The target was a STAS domain-containing protein from bacteria.

Target sequence: MTKNLDNEGLRSIVENYDFFFIDLWGVVHNGIKLHENAIEALNEISNAKKNYVLLTNAPRPNKNVKIFLEKMGMDKSIFEKVYTSGEAALNYLIKNYSNDKFYHIGPPRDFDLFLDFKENKKENIDECSFFLCTGLFDKYDQDLNYYKELLNSFISKKMICTNPDLIVDRGEKREFCAGSVAMVFEKMGGQVVYFGKPFPEVYNQSIDKNKKKILAIGDNLNTDIKGANNMNYDSMIIVNGIHKEEIQKDGIDKVSKNYQVLVNFMQSELKW

Starting minibinder sequence: MDPYEEYIRSLKEKYNSDDLIDMARAIHDGDTVASLIKKFPSLREVLRDGYFIVLIDEIDDEELQKYINILRS

Computed backbone of the complex, before any changes:
Amino acid sequence: MTKNLDNEGLRSIVENYDFFFIDLWGVVHNGIKLHENAIEALNEISNAKKNYVLLTNAPRPNKNVKIFLEKMGMDKSIFEKVYTSGEAALNYLIKNYSNDKFYHIGPPRDFDLFLDFKENKKENIDECSFFLCTGLFDKYDQDLNYYKELLNSFISKKMICTNPDLIVDRGEKREFCAGSVAMVFEKMGGQVVYFGKPFPEVYNQSIDKNKKKILAIGDNLNTDIKGANNMNYDSMIIVNGIHKEEIQKDGIDKVSKNYQVLVNFMQSELKW
Amino acid sequence: MDPYEEYIRSLKEKYNSDDLIDMARAIHDGDTVASLIKKFPSLREVLRDGYFIVLIDEIDDEELQKYINILRS
């Protein structure tokens, strides 16, 4: 049964853990402003002599997310702890594909991720040994069938997916993410290497593996909570996030069962 | 075409160019997201996705003028 910490706060369990993975969107900020209670909680984790990583599925380097957070007023001591799915993918590319030609699937503005390999980006799939998927092309950002047609002759090529999210809500509009393209590719028999929650590589790159008692905090059952389950970490759901209406209607125990995940704790908002 | 130039042109098609120019100048001058939302409420979605802010924040005056010229064209 999930324990509600709204009255007791994160402080009531902080001493049980060595390290924290904490989501950004829906937990620490809403894209416009920082949540003051979340910032206080992050400072208090540090005051308790514990460390954390702000782990986010973003197909961009750590630097770009840090600039955005700085512009929202986040203190450097906090935003320096950011680790992105894009950075994890970049580190893998540097190590394994630095000389290989690739076909980029995603909007042109994602080029910051592969600046060091920009000459390896090709416009002809036949020249490429792999796909680098950061998102959807602006022109075809609502059309998954386009990607099925684009990729069906090339399923022998590997795809590197830098954001395993399927969707994101931007205001009232729901948009596809790189994970939706990757899922289409996998359903056709293609092989995908994922960088981002819930997959293990982003966790393994961002923590010393000697940490033993870890809590993952986030608002997304399919990424934050499932990632914690996959890594055998404890988990806390932030209720006022992407699943808010489902949880209000059916309760966390039923919703978590439907998503086939285990949730140890819940809060309405991240709060000390 | 430069991918960032392509992005700026796509915004020009959706949003008021004078507002985009004024916002680019405000970002370059160091305004926060909160201040920008108050000044440019019609550009809220551009600010929330973070790409415009990151693009404008890191460029010099010459590059800023390049994008301003594109928005004016």
């Amino acid at each position: 049964m999930t324990k509600n910490l709204d009255n007791e706060g994160l402080r009531s369990i902080v001493e049980n853990y060595d390290f924290f993975f904490i989501d950004l969107w829906g937990v620490v900020h809403n894209g416009i402003k920082l949540h003051e209670n979340a910032i206080e909680a992050l400072n208090e984790i540090s005051n308790a002599k514990k460390n954390y990583v702000l782990l986010t599925n973003a197909p961009r380097p750590n630097k770009n997310v840090k600039i955005f957070l700085e512009k929202m007023g986040m203190d450097k001591s906090i935003f320096e702890k950011v680790y992105t799915s894009g950075e994890a993918a970049l580190n893998y590319l540097i190590k394994n594909y630095s000389n290989d030609k690739f076909y980029h699937i995603g909007p042109p503005r994602d080029f910051d991720l592969f600046l060091d390999f920009k000459e390896n980006k090709k416009e002809n799939i036949d020249e490429c040994s792999f796909f680098l998927c950061t998102g959807l092309f602006d022109k075809y950002d609502q059309d998954l069938n386009y990607y099925k047609e684009l990729l069906n002759s090339f399923i022998s090529k590997k795809m590197i997916c830098t954001n395993p999210d399927l969707i994101v809500d931007r205001g009232e509009k729901r948009e596809f993410c790189a994970g939706s393209v990757a899922m289409v590719f996998e359903k056709m028999g293609g092989q995908v290497v994922y960088f981002g929650k819930p997959f293990p590589e982003v966790y393994n790159q961002s923590i010393d593996k000697n940490k033993k008692k870890i809590l993952a905090i986030g608002d997304n059952l399919n990424t934050d909570i499932k990632g914690a389950n996959n890594m055998n970490y404890d988990s806390m759901i932030i209720v006022n996030g992407i699943h808010k209406e489902e949880i209000q209607k059916d309760g966390i125990d039923k919703v978590s069962k439907n998503y086939q995940v285990l949730v140890n704790f819940m809060q309405s908002e991240l709060k000390w | 075409m430069d991918p960032y130039e392509e992005y700026i042109r796509s915004l020009k098609e959706k949003y008021n160019s004078d507002d985009l120019i004024d916002m680019a100048r405000a970002i370059h001058d160091g305004d926060t997201v909160a201040s920008l939302i108050k000044k440019f409420p019609s550009l809220r979605e551009v600010l929330r996705d973070g790409y415009f802010i990151v693009l404008i924040d890191e460029i010099d005056d010459e590059e800023l003028q390049k994008y301003i010229n594109i928005l004016r064209s």

Every structure and binding effect described here was inferred by computation, not measured.

## Aspartate 49 to glutamate

We began with binder aspartate 49 to glutamate, and predicted binding was greatly reduced. Asp49, in helix 4, had only grazed the target's Arg170, and the mutant could not be placed reliably. So faint a contact did not explain the loss. The parent, meaning the best design so far, remained the starting sequence.

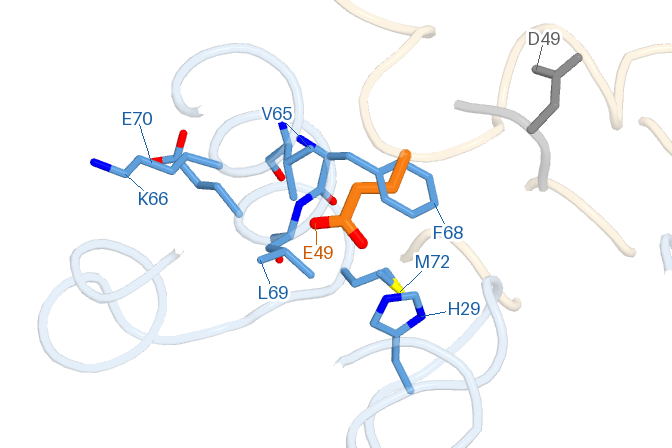
Aspartate 49 to glutamate, overlaid on the parent's pose, with the old side chain gray, the new one orange and target residues, including His29, Phe68 and Met72, blue. In every panel, a dashed line is a polar contact in that particular model; some don't hold up in repeat predictions, and the text doesn't count them.

## Arginine 44 to phenylalanine

Changing arginine 44 to phenylalanine, also in helix 4, made the modelled interaction much weaker. Arg44 had just brushed the target's Ile32, which offered little explanation, and the mutant had no dependable pose. It was set aside.

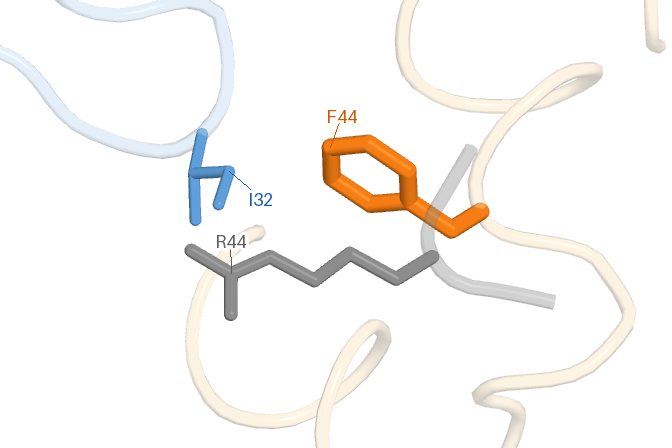
Arginine 44 to phenylalanine on the parent's pose, with target Ile32.

## Tyrosine 51 to phenylalanine

In helix 5, tyrosine 51 to phenylalanine had a strongly negative predicted effect. Tyr51 had rested against the target's Arg60 and Arg109 and hydrogen-bonded to its Asp110. Phenylalanine lacks only the hydroxyl, yet no convincing complex emerged, suggesting that this polar patch needed a hydrogen-bonding group. Tyrosine stayed.

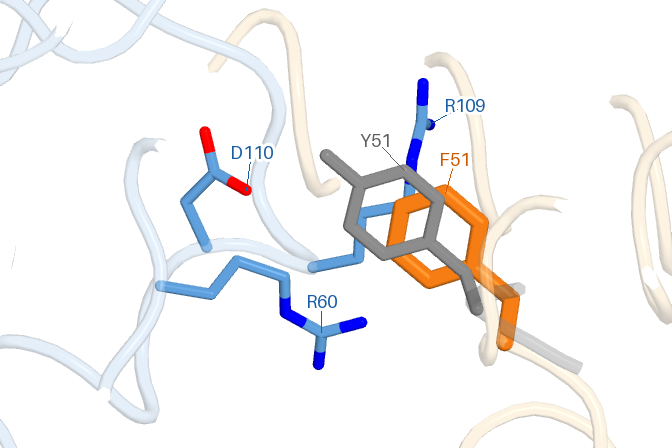
Tyrosine 51 to phenylalanine on the parent's pose, with target Arg60, Arg109 and Asp110.

## Valine 33 to tryptophan

Valine 33 to tryptophan was predicted to diminish binding sharply. From helix 3, Val33 had nestled among the target's Ile32, Lys71 and Met72, close enough for a backbone-to-backbone hydrogen bond with Lys71. The mutant found no clear placement and was dropped; the large ring probably did not fit.

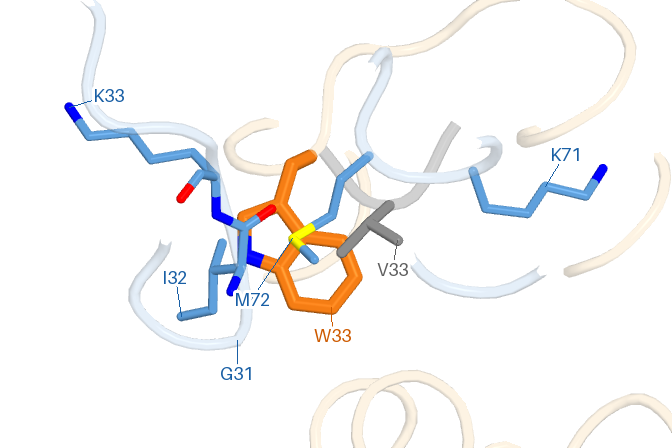
Valine 33 to tryptophan on the parent's pose, with target Ile32, Lys71 and Met72.

## Glutamate 6 to alanine

With glutamate 6 to alanine, in helix 1, the modelled interaction became far weaker. Glu6 had leaned on the target's Pro108, and shortening it may have removed that support, though there was no trustworthy mutant structure to check. The parent was kept.

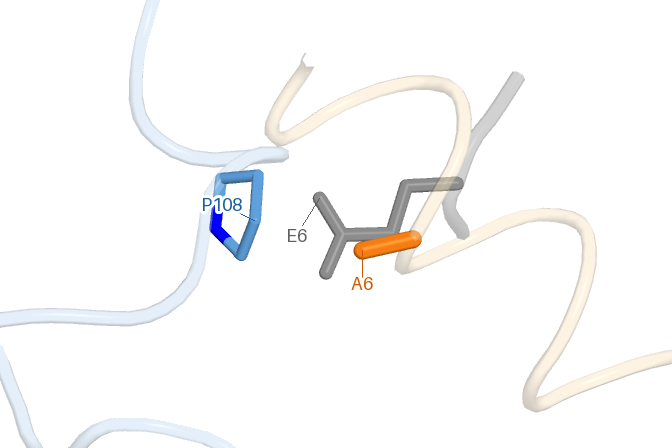
Glutamate 6 to alanine on the parent's pose, with target Pro108.

## Aspartate 57 to tryptophan

Next came aspartate 57 to tryptophan, which greatly reduced predicted binding. Asp57, in helix 5, had lain against the target's Ile67 and Lys71, forming a salt bridge with the lysine. Losing the charge, adding bulk, or both could explain why the mutant had no settled pose. It went no further.

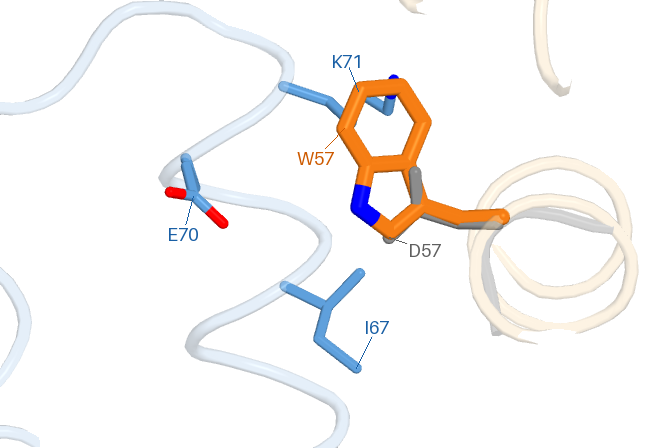
Aspartate 57 to tryptophan on the parent's pose, with target Ile67, Glu70 and Lys71.

## Valine 33 to aspartate

The predicted effect of valine 33 to aspartate was strongly negative. The mutant could not be positioned with confidence, but a carboxylate would presumably be costly to bury beside the target's nonpolar Ile32 and Met72, even with Lys71 nearby. Valine was retained.

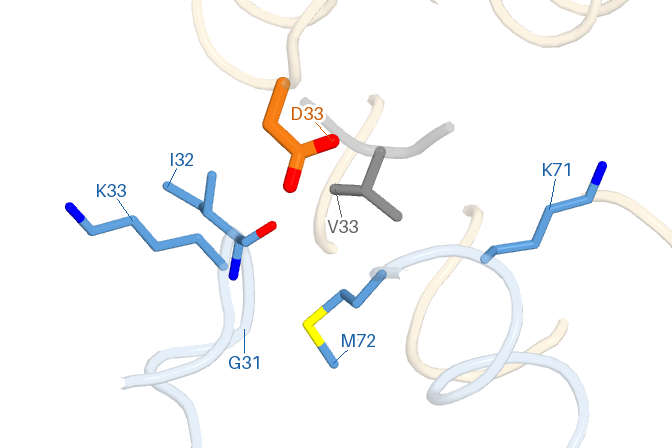
Valine 33 to aspartate on the parent's pose, with target Ile32, Lys71 and Met72.

## Aspartate 31 to threonine

Aspartate 31 to threonine, in a binder loop, left predicted binding essentially unchanged. Asp31 had only skimmed the target's Lys71, and Thr31 made no lasting contact, so this charge apparently contributed little. The parent stayed as it was.

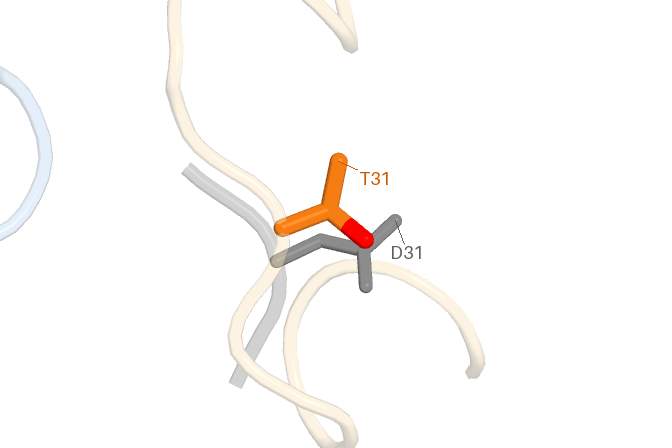
Aspartate 31 to threonine, with no target residue near enough to draw.

## Glutamate 58 to glutamine

Glutamate 58 to glutamine, in helix 5, was predicted to boost binding greatly. Glu58 had rested on the target's Ile67; Gln58 kept that contact and added a hydrogen bond to the target's Lys63. An amide has much the same reach as a carboxylate but sheds water more easily, which may have suited a place beside a hydrophobic residue. This mutant became the parent.

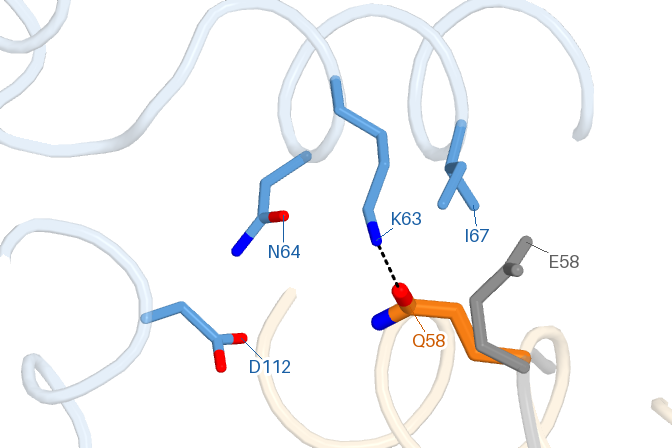
Glutamate 58 to glutamine, with target Lys63, Asn64 and Ile67.

## Valine 54 to asparagine

On that background, valine 54 to asparagine made the modelled interaction weaker. Val54, in helix 5, had sat against Asn64, Ile67 and Phe68 of a target helix. Asn54 still touched Asn64 and hydrogen-bonded to its backbone, but gave up the hydrophobic partners. Binder Asp57 also lost contact with Ile67, while binder Asp49 gained a salt bridge to the target's Arg170. The polar gains seemingly did not repay the lost packing, and valine stayed.

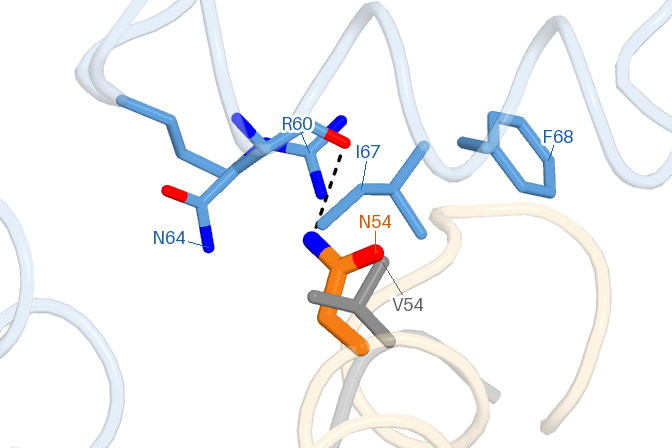
Valine 54 to asparagine, with target Asn64, Ile67 and Phe68.

## Tyrosine 4 to lysine

With tyrosine 4 to lysine, in helix 1, predicted binding improved. Tyr4 had touched the target's Phe111 and Asp112, hydrogen-bonding to the latter, whereas Lys4 formed a salt bridge with that aspartate. Binder Tyr51 also shifted from the target's Arg60 and Asp110 to Asp112, and binder Asp49 gained a salt bridge to Arg60. Better charge pairing was a plausible cause, and the substitution was carried forward.

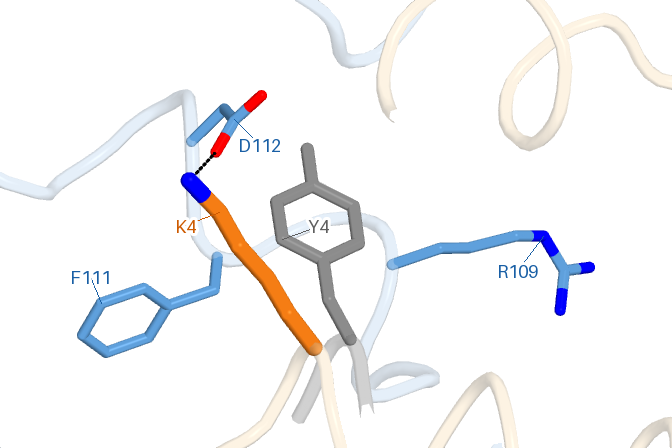
Tyrosine 4 to lysine, with target Arg109, Phe111 and Asp112.

## Aspartate 49 to phenylalanine

Aspartate 49 to phenylalanine was predicted to diminish binding severely. In this parent, Asp49 made salt bridges with the target's Arg60, Arg109 and Arg170, plus a backbone hydrogen bond to Arg60. Phenylalanine could not pair those charges, and the mutant, lacking a credible pose, was discarded. Since glutamate had also fared badly in the starting design, side-chain length probably mattered as well as charge.

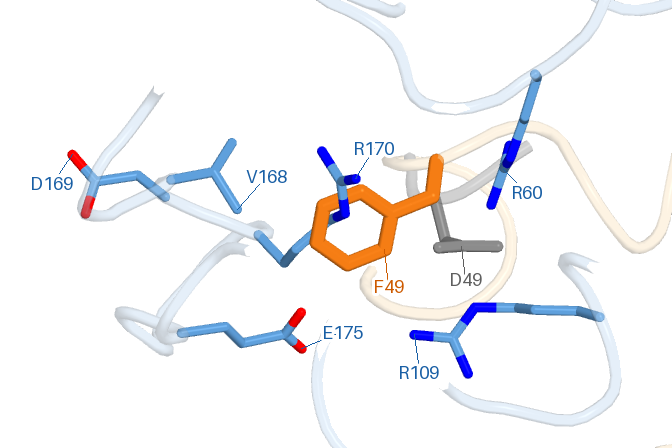
Aspartate 49 to phenylalanine on the parent's pose, with target Arg60, Arg109 and Arg170.

## Positions 33 and 45

This mutant combined valine 33 to isoleucine with glutamate 45 to glycine, and predicted binding was about the same. Ile33 kept the target's Lys71 and Met72 as neighbours, traded Ile32 for Phe68 and lost the backbone bond to Lys71, while binder Asp31 gained one. Position 45, in helix 4, only brushed the target's Arg170 before and after. A modest hydrophobic residue seemed acceptable at 33, although the substitutions could have offset each other. Neither was kept.

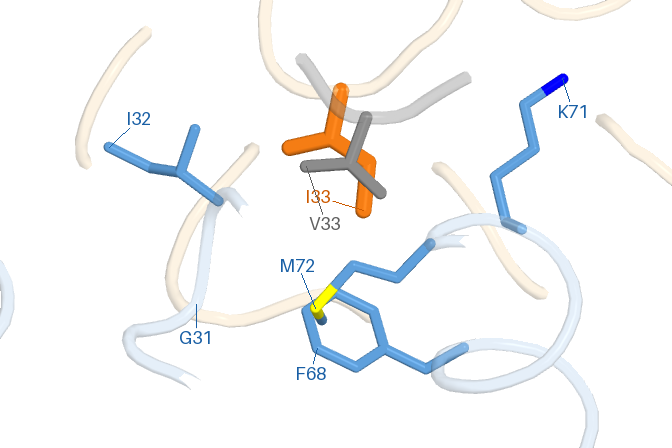
Valine 33 to isoleucine, with target Ile32, Phe68, Lys71 and Met72.

## Positions 31 and 54

Together, aspartate 31 to serine and valine 54 to alanine made the modelled interaction much weaker. Local contacts did not show why: Ser31 still grazed the target's Lys71, and Ala54 still met its Asn64 and Ile67. Elsewhere, binder helix 1 gained packing, but Asp49 lost its salt bridge to target Arg60 and Tyr51 let go of target Asp112. The earlier single mutants made position 54 the likelier cause, without proving it. The parent was retained.

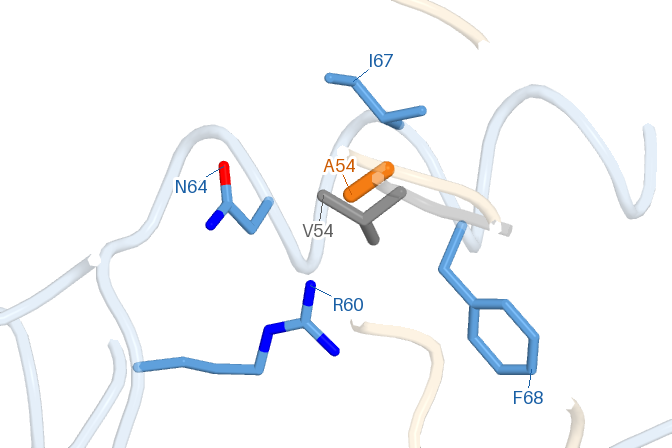
Valine 54 to alanine, with target Asn64, Ile67 and Phe68.

## Leucine 47 to valine

Leucine 47 to valine, in helix 4, had a positive predicted effect. Both residues scarcely reached the target's Phe68, but binder Val33 now packed against that ring. The smaller side chain may have acted indirectly, letting its neighbours settle closer to the target. This mutant became the parent.

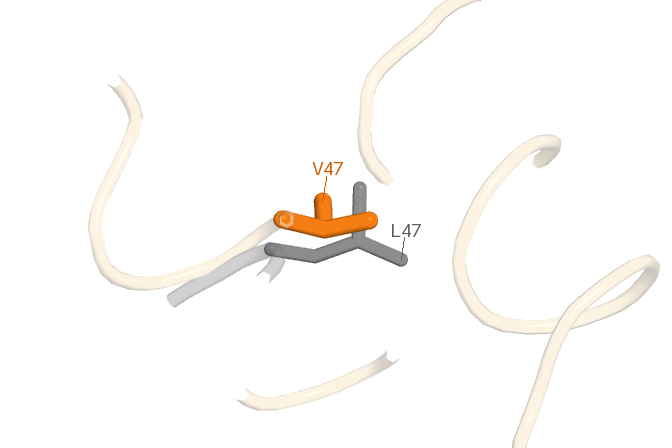
Leucine 47 to valine, with no target residue close enough to show.

## Positions 37 and 51

When isoleucine 37 to alanine was paired with tyrosine 51 to serine, the modelled interaction got stronger. Ala37, in helix 3, kept the contact with the target's Ile32. Ser51 gave up the tyrosine's packing and its bond to target Asp112, instead hydrogen-bonding to the target's Arg60 and the backbone of Arg109. Given the earlier phenylalanine result, the hydroxyl may have mattered more than the ring.

Binder Pro3 and Tyr7 also gained packing, and binder Lys14 no longer sat near the like-charged target Lys173, although binder Ile27 and Ile53 lost contacts. Neither substitution was tested alone, and both were carried forward.

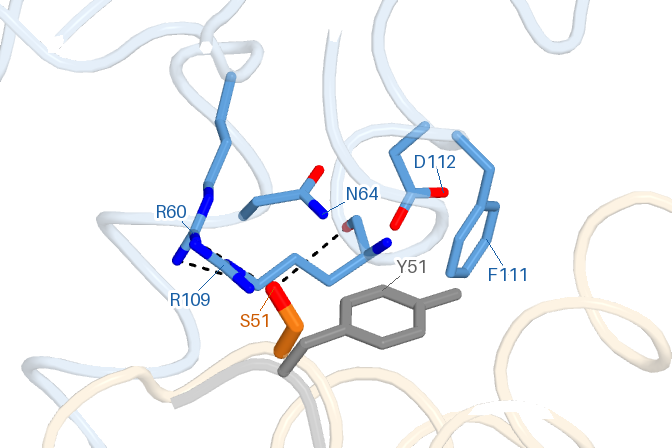
Tyrosine 51 to serine, with target Arg60, Arg109, Phe111 and Asp112.

## Alanine 37 to methionine

Alanine 37 to methionine reduced predicted binding. Met37 still touched the target's Ile32, but binder Arg48 lost both its packing there and its hydrogen bond to the backbone of target Asn30. Binder Asp31 also lost its backbone bond to target Lys71. Methionine, longer than alanine or isoleucine, may have crowded Arg48 aside. Alanine stayed.

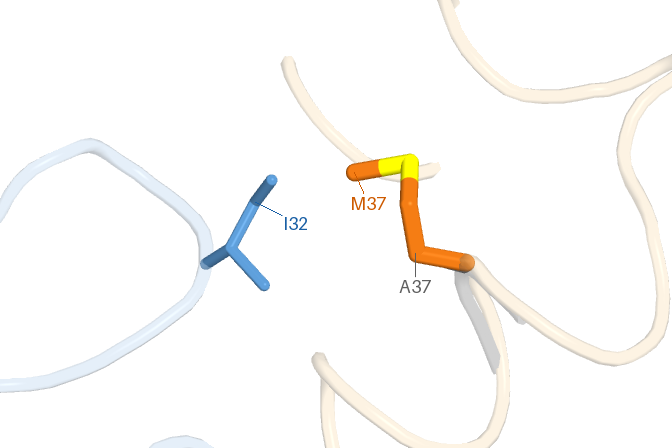
Alanine 37 to methionine, with target Ile32.

## What the predictions favored

The best design carried tyrosine 4 to lysine, isoleucine 37 to alanine, leucine 47 to valine, tyrosine 51 to serine and glutamate 58 to glutamine. Its interface was modelled with confidence, and its predicted binding was greatly improved over the start.

Final sequence: MDPKEEYIRSLKEKYNSDDLIDMARAIHDGDTVASLAKKFPSLREVVRDGSFIVLIDQIDDEELQKYINILRS

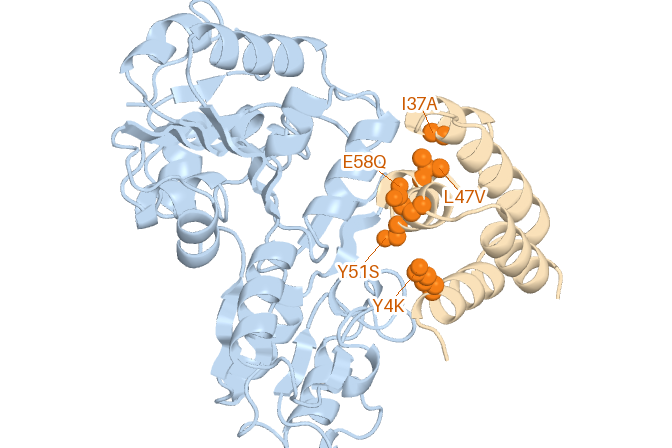
The final complex, with the target pale blue, the binder pale orange and side chains that differ from the start as orange spheres.

Against the target's hydrophobic Ile32, Ile67, Phe68 and Met72, the predictions favored compact nonpolar side chains: valine at binder positions 33 and 54, with alanine at 37 and valine at 47 nearby. Around that patch, the best design had neutral Gln58 on target Ile67, acidic Asp57 paired with target Lys71, and Arg48 reaching the backbone of target Asn30.

At the target's Arg60 and Arg109, the predictions favored a short acid at binder position 49 and a hydroxyl at 51. Binder helix 1 covered the target's Pro108 and Phe111, with glutamate preferred to alanine at 6 and lysine to tyrosine at 4. Neither the Lys4 salt bridge nor the Gln58 hydrogen bond persisted in the final model, so those bonds did not appear essential.

The changes to avoid, by these predictions, were great bulk or negative charge at 33, methionine at 37, asparagine and possibly alanine at 54, a longer acid at 49, phenylalanine at 51, and aromatic rings in place of the charged residues at 44, 49 and 57.